Improving a Minibinder Against an ANF_receptor Domain

The target is an ANF_receptor domain-containing protein from Rhabditida, an order of nematodes; the sequence may be one domain of it. The binder is a 64-residue minibinder.

Target sequence: MLEFEVVPEFCLRNEQVDFTLGMPINQVITMLQNASRTIHSVELAYSDKDPLSRDIIIRLVKHGIRLYFEPNSQLLRLIEVYDLSNISLRYCSTIFSKPGDEADVSKVGACFGATYPGVYDKKQRLYELNWRGLSLSFTAPKETSTLQTSYVQGTGLGSLQFTNATPPLLAKMTVFKGSLSSPQ

Starting binder sequence: MPTLRIFDDDLPPITEEQWDEVKASMDRYLRILKDAGADEAYNAGSDLFSFILANRDDFRLAGR

Computed backbone of the complex, before any changes:
């Protein structure tokens, strides 16, 4: 199990690797070669049909991380943690999510502060909260008829409440710079 | 579209026939960039592919 420091808008890093936004893909591959005793099952994918419209993707399959590289520059543009079952996340000095104790909305509000009201993606059943350079998505109940949400002015995060017994838990995180583009 | 595995000893080495297919994919990638006049992307792609080919033993094919 790996632990990473999350630096919104800048990087996802630990003692073995530093995935900094803007890093050239060759530098990332070399860094992963040097960390091969710790990071395994690394995939590299690219499009030979539409290379200017599709990101080059490095997947750290066993760690639930995808790295997206802008096709023209081949610079790292987006870092996605899509599976939190094997990864712990730290912000500053605080571990805010770890396997078996994933963050809820209240904990991320304490760590990252207030933000705009979240966006619910009904298809994926994810509730997404966005800060500059950071997006955190939480699982929502399967049946929306049991979903009860409210917004409490001044907190931004603590107002969202669900009526079921299982609180929404962190399921996905992205780190990015500038305008967020959809992953390819 | 090829998917390469890096540093995966559990997969068999890429055969020369498979490398021919990967190289053809790389050539298609670079040709599209050349035809589009995307010189910086072409140079970066060429450098990436040269790195992969210089380190062939570190790569495998994903099962897709």
């Amino acid at each position: 199990m790996l632990e990473f420091e999350v630096v919104p808008e800048f990087c996802l890093r630990n003692e073995q690797v530093d995935f900094t936004l803007g890093m050239p893909i060759n530098q990332v591959i070399t860094m992963l070669q040097n960390a091969s005793r710790t990071i395994h099952s690394v995939e590299l994918a690219y499009s030979d049909k539409d290379p200017l419209s599709r990101d080059i993707i490095i997947r750290l399959v066993k760690h639930g991380i995808r790295l997206y590289f802008e096709p023209n520059s081949q610079l790292l543009r987006l870092i996605e943690v899509y599976d939190l079952s094997n990864i712990s996340l730290r912000y500053c000095s605080t571990i805010f999510s770890k396997p078996g104790d994933e963050a809820d909305v209240s904990k991320v509000g304490a760590c990252f502060g207030a933000t705009y009201p979240g966006v619910y993606d009904k298809k994926q059943r994810l509730y997404e909260l966005n800060w500059r350079g950071l997006s955190l998505s939480f699982t929502a109940p399967k049946e929306t008829s049991t979903l009860q949400t409210s917004y409490v002015q001044g907190t931004g995060l603590g107002s969202l409440q669900f009526t079921n017994a299982t609180p929404p838990l962190l399921a996905k995180m992205t780190v990015f710079k500038g305008s967020l583009s959809s992953p390819q | 579209m090829p998917t390469l595995r890096i540093f995966d000893d559990d997969l068999p080495p890429i055969t020369e026939e498979q490398w021919d297919e990967v190289k053809a994919s790389m050539d298609r990638y670079l040709r599209i960039l050349k035809d589009a006049g995307a010189d910086e992307a072409y140079n970066a792609g060429s450098d990436l592919f040269s790195f992969i080919l210089a380190n062939r033993d570190d790569f495998r094919l994903a099962g897709r």

The site on the target combines an exposed strand edge (V42 to Y46), a helix offering I25, N26, I29 and Q33, and loops around D48, P51, L52 and N72. The starting binder lays its first strand along that edge and sets two helices over the rest. Everything here is computed, not measured: a structure prediction model supplies the poses, and its interface score, not an assay, decides how each candidate fares. Each candidate starts from the running best and replaces it only if it is predicted to be better.

1. The first candidate combines S to M at position 25 with A to N at position 36, both on the binder's first helix. For this variant, the predicted strength of binding shrinks greatly. S25 had hydrogen-bonded to the target's Y46 and D48, while A36 only grazed L52. The model cannot place the changed binder reliably, so there are no new contacts to compare. Methionine's nonpolar side chain cannot replace serine's hydrogen bonds, which may contribute, but the two mutations are not separated. The starting design remains the running best.

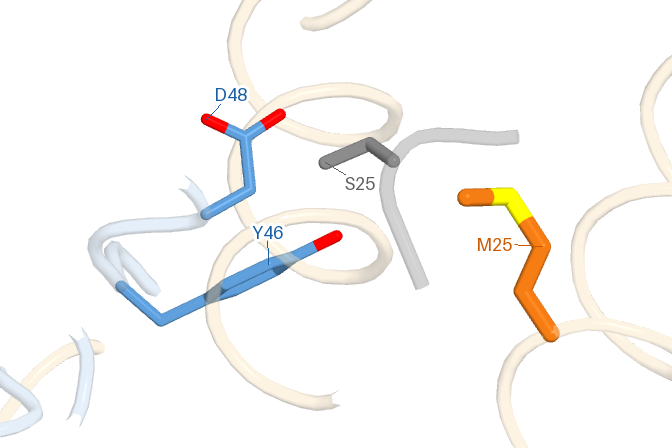
S to M at position 25, laid onto the earlier pose, with the old side chain gray, the new one orange and the target's Y46 and D48 blue. Throughout, dashed lines are the polar contacts of just the one model drawn; the text goes by what most predictions agree on, which may be fewer bonds.

2. The next candidate carries R to F at position 28, on the first helix. According to the prediction, this mutation makes the binder worse at holding the target. R28 had formed a salt bridge with the target's D48; F28 still rests against D48 but has no charge to offer it. Losing that charge pairing is the likely reason. The running best is unchanged.

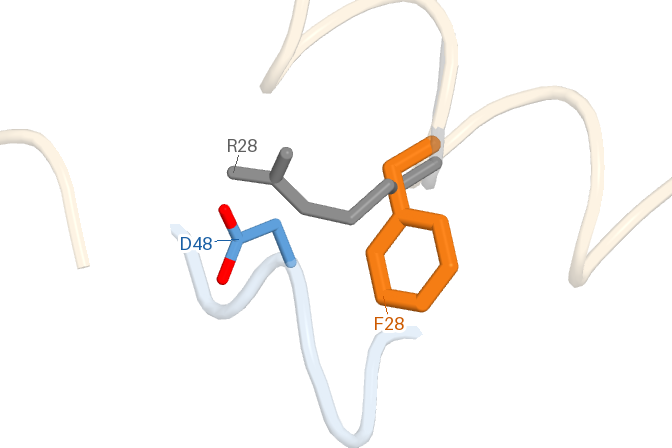
R to F at position 28, beside the target's D48.

3. This candidate has I to M at position 52, on the second helix. With this mutation, predicted binding holds steady. I52 had only slight contact with the target's L44, and M52 packs against it more fully. Nearby, the binder's R5 gains a hydrogen bond to S41 but also comes close to the like-charged R59. Both side chains are hydrophobic, which probably makes the swap easy to tolerate. The mutation is not carried forward.

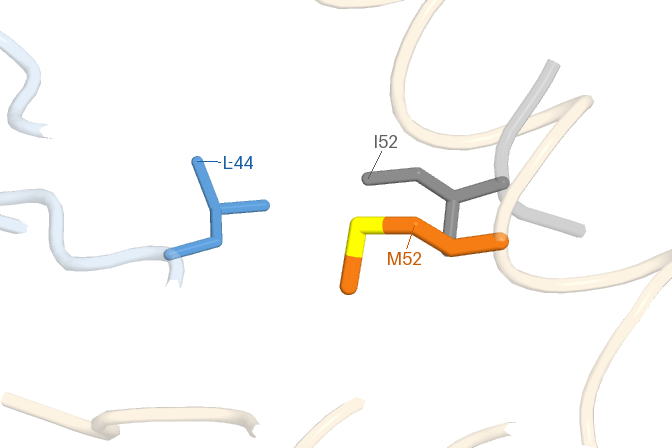
I to M at position 52, with the target's L44.

4. Position 25 returns, now with S to N alone. The mutation is predicted to compromise affinity for the target. N25 still packs on D48 but loses serine's hydrogen bonds to Y46 and D48, and the neighboring R28 loses its packing on D48. A new hydrogen bond from the binder's D8 to S41 does not make up the difference. Asparagine is polar too, so polarity alone seems insufficient here; its larger size may be a drawback. The running best stays.

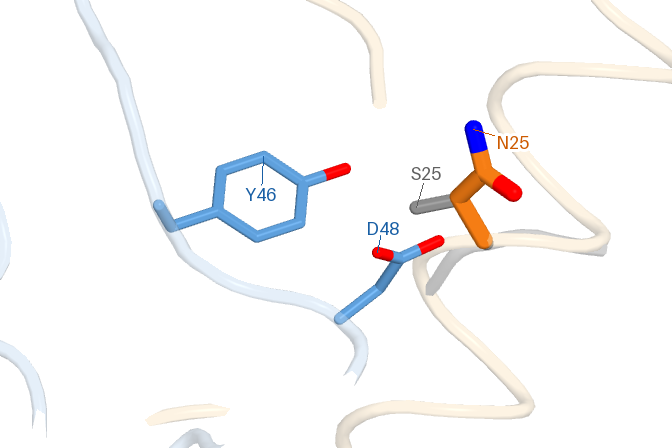
S to N at position 25, with the target's Y46 and D48.

5. Here S to G at position 25 is paired with L to H at position 33, further along the same helix. Introducing the pair into the binder lowers its predicted affinity for the target by a large margin. G25 has no side chain to hydrogen-bond with and only brushes D48. H33 keeps L33's packing on P51 and L52. The lost serine contacts may matter, but this pair cannot show how much each mutation costs. Neither is kept.

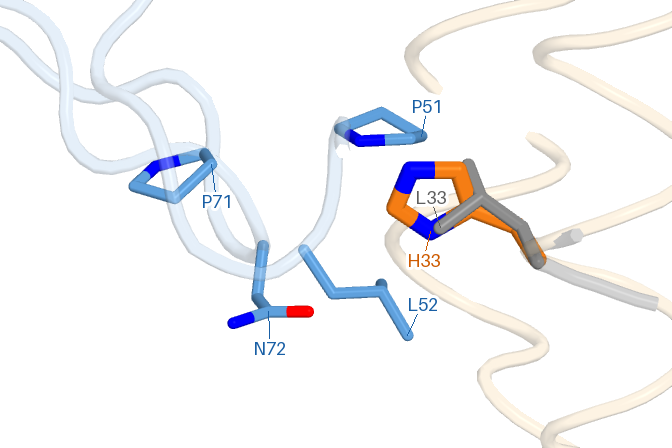
L to H at position 33, with the target's P51, L52, P71 and N72.

6. This candidate puts tryptophan at two positions: L to W at position 4, on the strand, and Y to W at position 29, on the first helix. Seemingly, its computed affinity for the target is much lower than that of the running best. W4 keeps the backbone hydrogen bond with L44 and adds packing on L44 and Y46. W29 gives up Y29's contact with Y46, keeps P51, and gains D48, I56 and a hydrogen bond to the backbone of S47. The contacts, on balance richer, do not explain the drop. The running best stands.

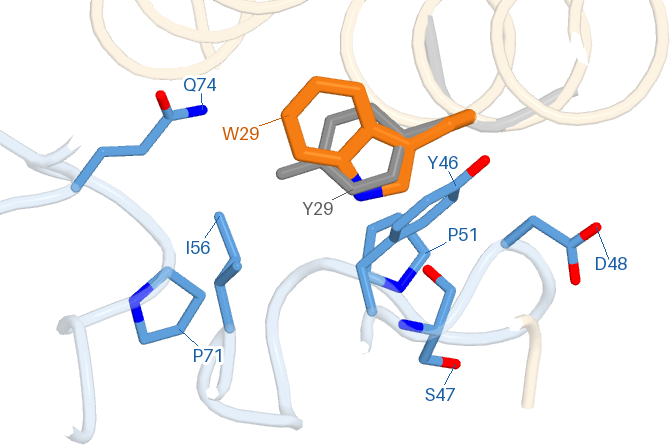
Y to W at position 29, among target residues including Y46, S47, D48 and P51.

7. Three mutations arrive together: P to T at position 2 and I to F at position 6, both on the strand, and F to W at position 59, in a loop. For this variant, the predicted strength of binding grows. T2 keeps P2's packing on Y46 and adds a backbone hydrogen bond with it. F6 keeps I6's backbone hydrogen bond and packing at V42. W59 packs on L44, where F59 had no steady contact. Added hydrophobic surface may help, though the trio cannot say which mutation matters. All three enter the new running best.

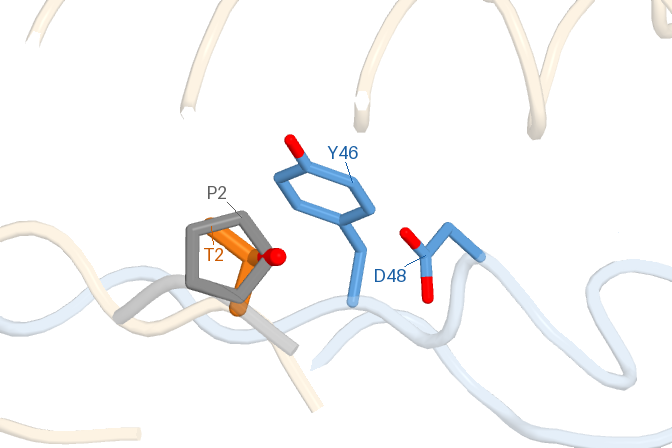
P to T at position 2, with the target's Y46 and D48.

8. On that background comes F to L at position 51, on the second helix. According to the prediction, it makes the binder better at holding the target. F51 had packed on I29 and Q33; L51 keeps I29 but trades Q33 for N26. The smaller hydrophobic side chain may simply fit this patch of the target's helix better. L51 is carried forward.

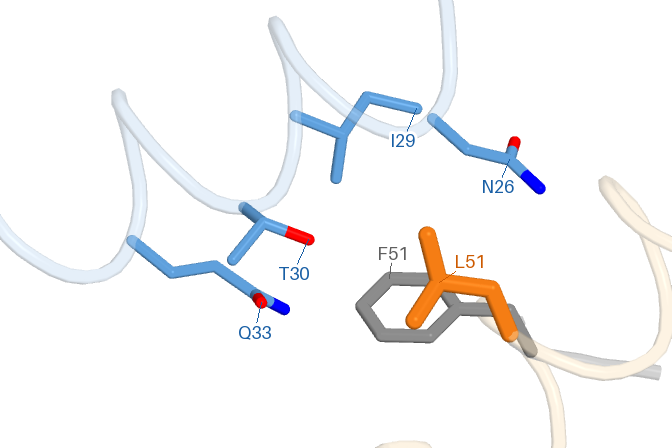
F to L at position 51, facing the target's N26, I29, T30 and Q33.

9. This candidate joins F to L at position 6, R to F at position 28 and L to F at position 51. With these mutations, predicted binding weakens severely. L6 keeps V42 but loses F6's packing on L32 and Q33. F28 again lacks the salt bridge to D48, and F51 gives up N26 while keeping I29. Position 28 probably contributes, since the same mutation alone was also predicted to be worse, but the shares remain unknown. The running best is unchanged.

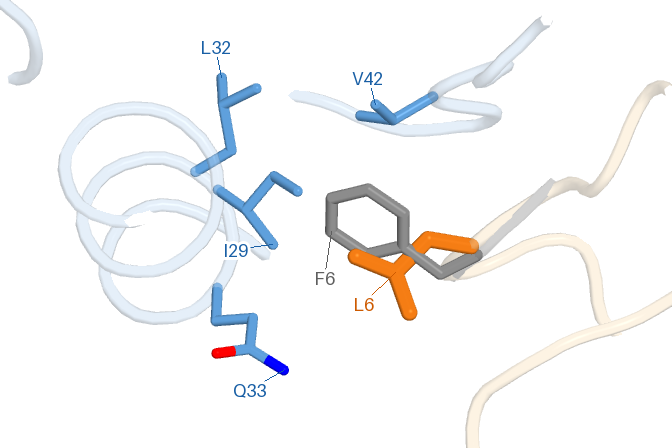
F to L at position 6, with the target's I29, L32, Q33 and V42.

10. Two second-helix mutations follow: L to Y at position 51 and N to H at position 55. Together they are predicted to compromise affinity for the target. Y51 gains a hydrogen bond to Q33 and still packs on I29, but loses N26. H55, like N55, only skims Q33. Elsewhere, F6 loses its packing on Q33. Tyrosine's bulk and polarity may suit this patch less well than leucine, though the mutations were made together. Neither is kept.

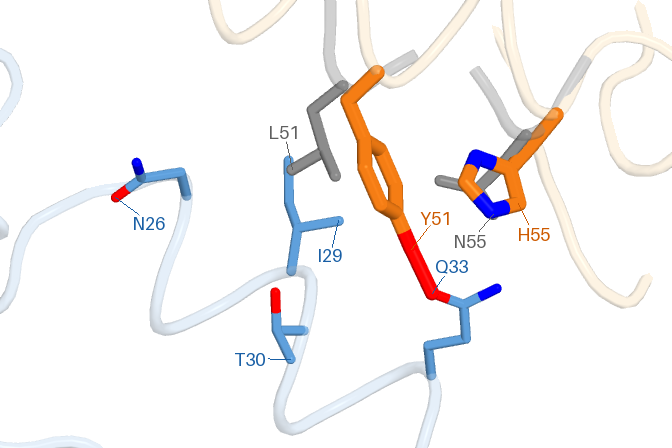
L to Y at position 51 and N to H at position 55, near the target's N26, I29, T30 and Q33.

11. On the strand, the next candidate has R to D at position 5. Introducing it into the binder lowers its predicted affinity for the target. R5 had formed a salt bridge with E43 and packed on V42 and E43, despite sitting near the like-charged R59. D5 hydrogen-bonds to S41 and to the backbone of V42, but now sits close to E43 with the same negative charge. Swapping attraction for repulsion is the likely cause. R5 stays.

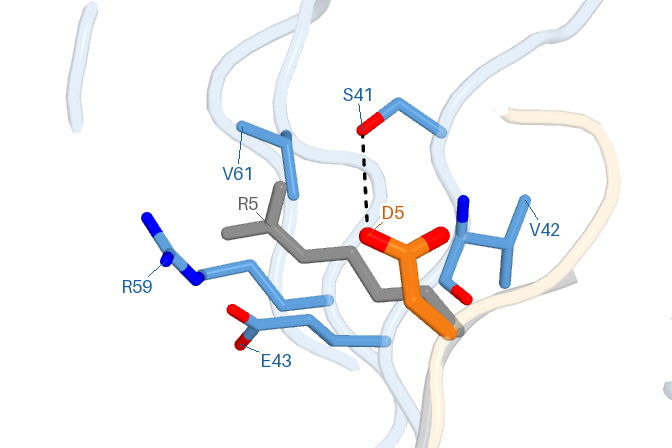
R to D at position 5, with the target's S41, V42, E43, R59 and V61.

12. Position 5 is tried again, with R to Y, alongside W to L at position 59. Seemingly, this variant's computed affinity for the target is about the same as that of the running best. Y5 replaces the salt bridge with a hydrogen bond to E43 and still packs on it. L59 loses W59's contact with L44, and F6 loses its packing on L32, Q33 and V42. An uncharged partner for E43 may be acceptable where a negative one is not. The pair is not carried forward.

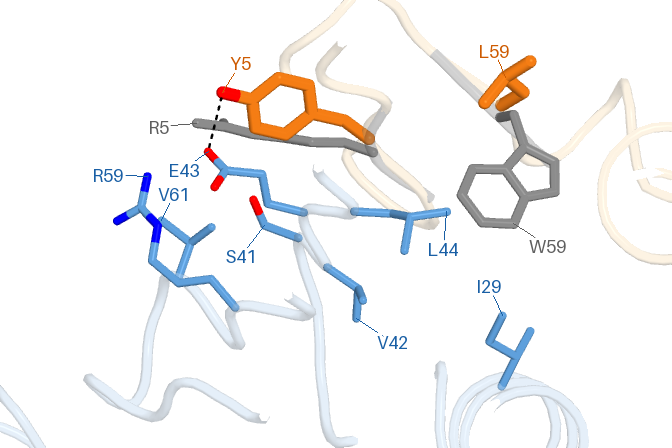
R to Y at position 5 and W to L at position 59, with target residues including S41, E43, L44 and R59.

13. This candidate has F to D at position 6 and L to Q at position 51. For this variant, the predicted strength of binding shrinks. D6 keeps the backbone hydrogen bond and packing at V42 but loses L32 and Q33. Q51 hydrogen-bonds to N26 and T30 and still packs on I29. Placing polar groups where hydrophobic ones had packed probably costs more than the new bonds return, although the two effects are not separated. The running best holds.

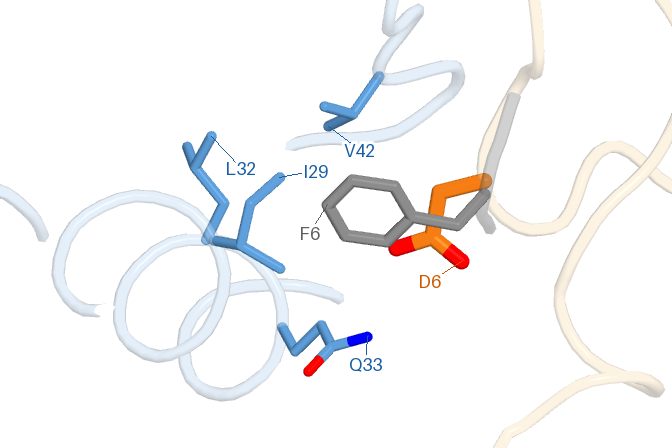
F to D at position 6, with the target's I29, L32, Q33 and V42.

14. Now M to W at position 26, on the first helix, is combined with F to Y at position 49, on the second. According to the prediction, the pair makes the binder worse at holding the target. M26 had barely met Y46, and W26 packs on it. Y49, however, loses F49's packing on that same residue, and I52 loses L44. The gain at one position may not offset losses elsewhere. Neither mutation is kept.

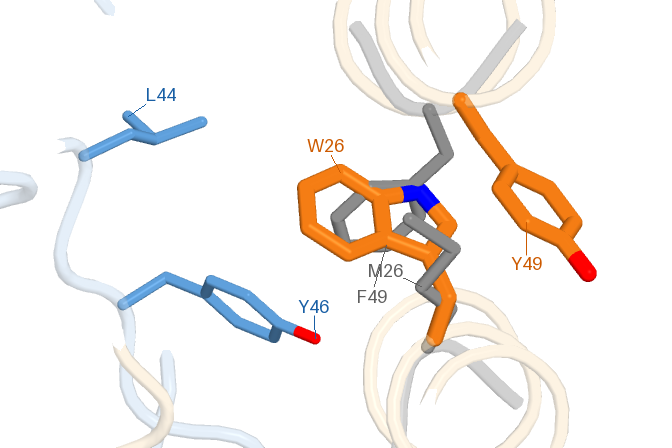
M to W at position 26 and F to Y at position 49, around the target's L44 and Y46.

15. Next come T to I at position 3, on the strand, and F to G at position 7, in the loop just after it. With these mutations, predicted binding improves. I3 packs on E43, as T3 did. G7 gives up F7's packing on Q33 and S36 and its backbone hydrogen bond with S41, leaving only a light touch there. S25 also loses its hydrogen bond to D48. The contacts do not explain the gain, nor which mutation brings it. Both join the running best.

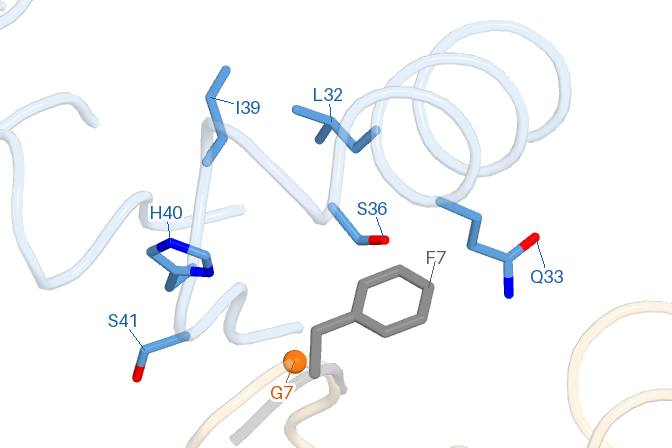
F to G at position 7, near target residues including L32, Q33, S36 and S41.

16. Position 33 is revisited with L to Q alone. The mutation is predicted to spare affinity for the target, leaving it about the same. Q33 keeps L33's packing on L52 but loses P51, while A41 gains a backbone hydrogen bond with N72. A polar side chain seems tolerable here. L33 nevertheless stays in the running best.

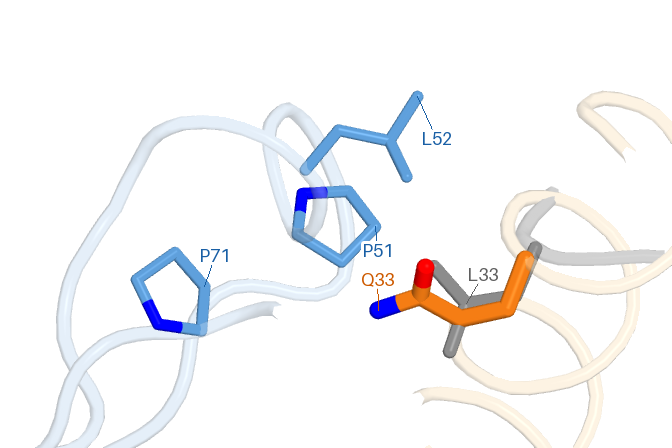
L to Q at position 33, with the target's P51, L52 and P71.

The overall best is therefore the candidate from paragraph 15, which is predicted to bind far better than the starting design.

Final binder sequence: MTILRFGDDDLPPITEEQWDEVKASMDRYLRILKDAGADEAYNAGSDLFSLILANRDDWRLAGR

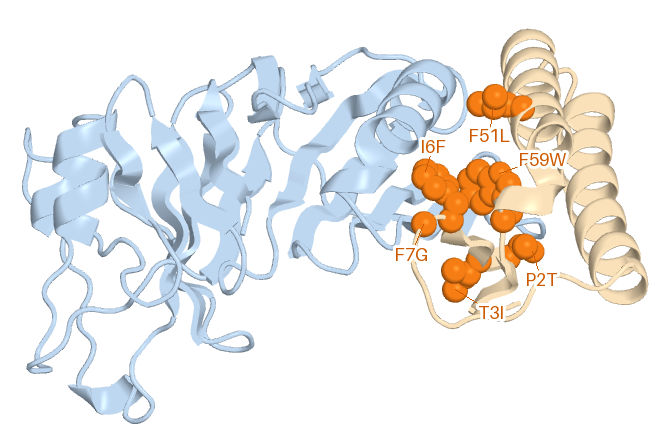
The whole final complex, with the target pale blue, the binder pale orange and the side chains that differ from the start as orange spheres.

What does this target want from a binder? The predictions favor a strand running along V42 to Y46, held by backbone hydrogen bonds. At position 5, facing E43, they favor arginine and disfavor aspartate; tyrosine was tolerated, but only alongside another mutation. At position 6, phenylalanine reaches L32, Q33 and V42 and belongs to a winning trio, while leucine and aspartate appear only in losing combinations. A large hydrophobic side chain is thus a reasonable but unproven choice.

On the first helix, position 28 should keep its positive charge for D48. Position 25 favors serine: asparagine alone is predicted to be worse, and methionine and glycine fall in much worse pairs. Position 33 is more forgiving, since glutamine alone changes little.

On the second helix, position 51 favors leucine against N26 and I29. It beats phenylalanine in a direct comparison, while tyrosine and glutamine lose only in company. Position 52 accepts isoleucine or methionine.

Some lessons stay open. Isoleucine at position 3 and glycine at position 7 help as a pair, and the value of threonine at position 2 and tryptophan at position 59 was never isolated. The predictions also warn against judging by contacts alone: the double tryptophan candidate gained contacts and fared much worse, while the last improvement lost some.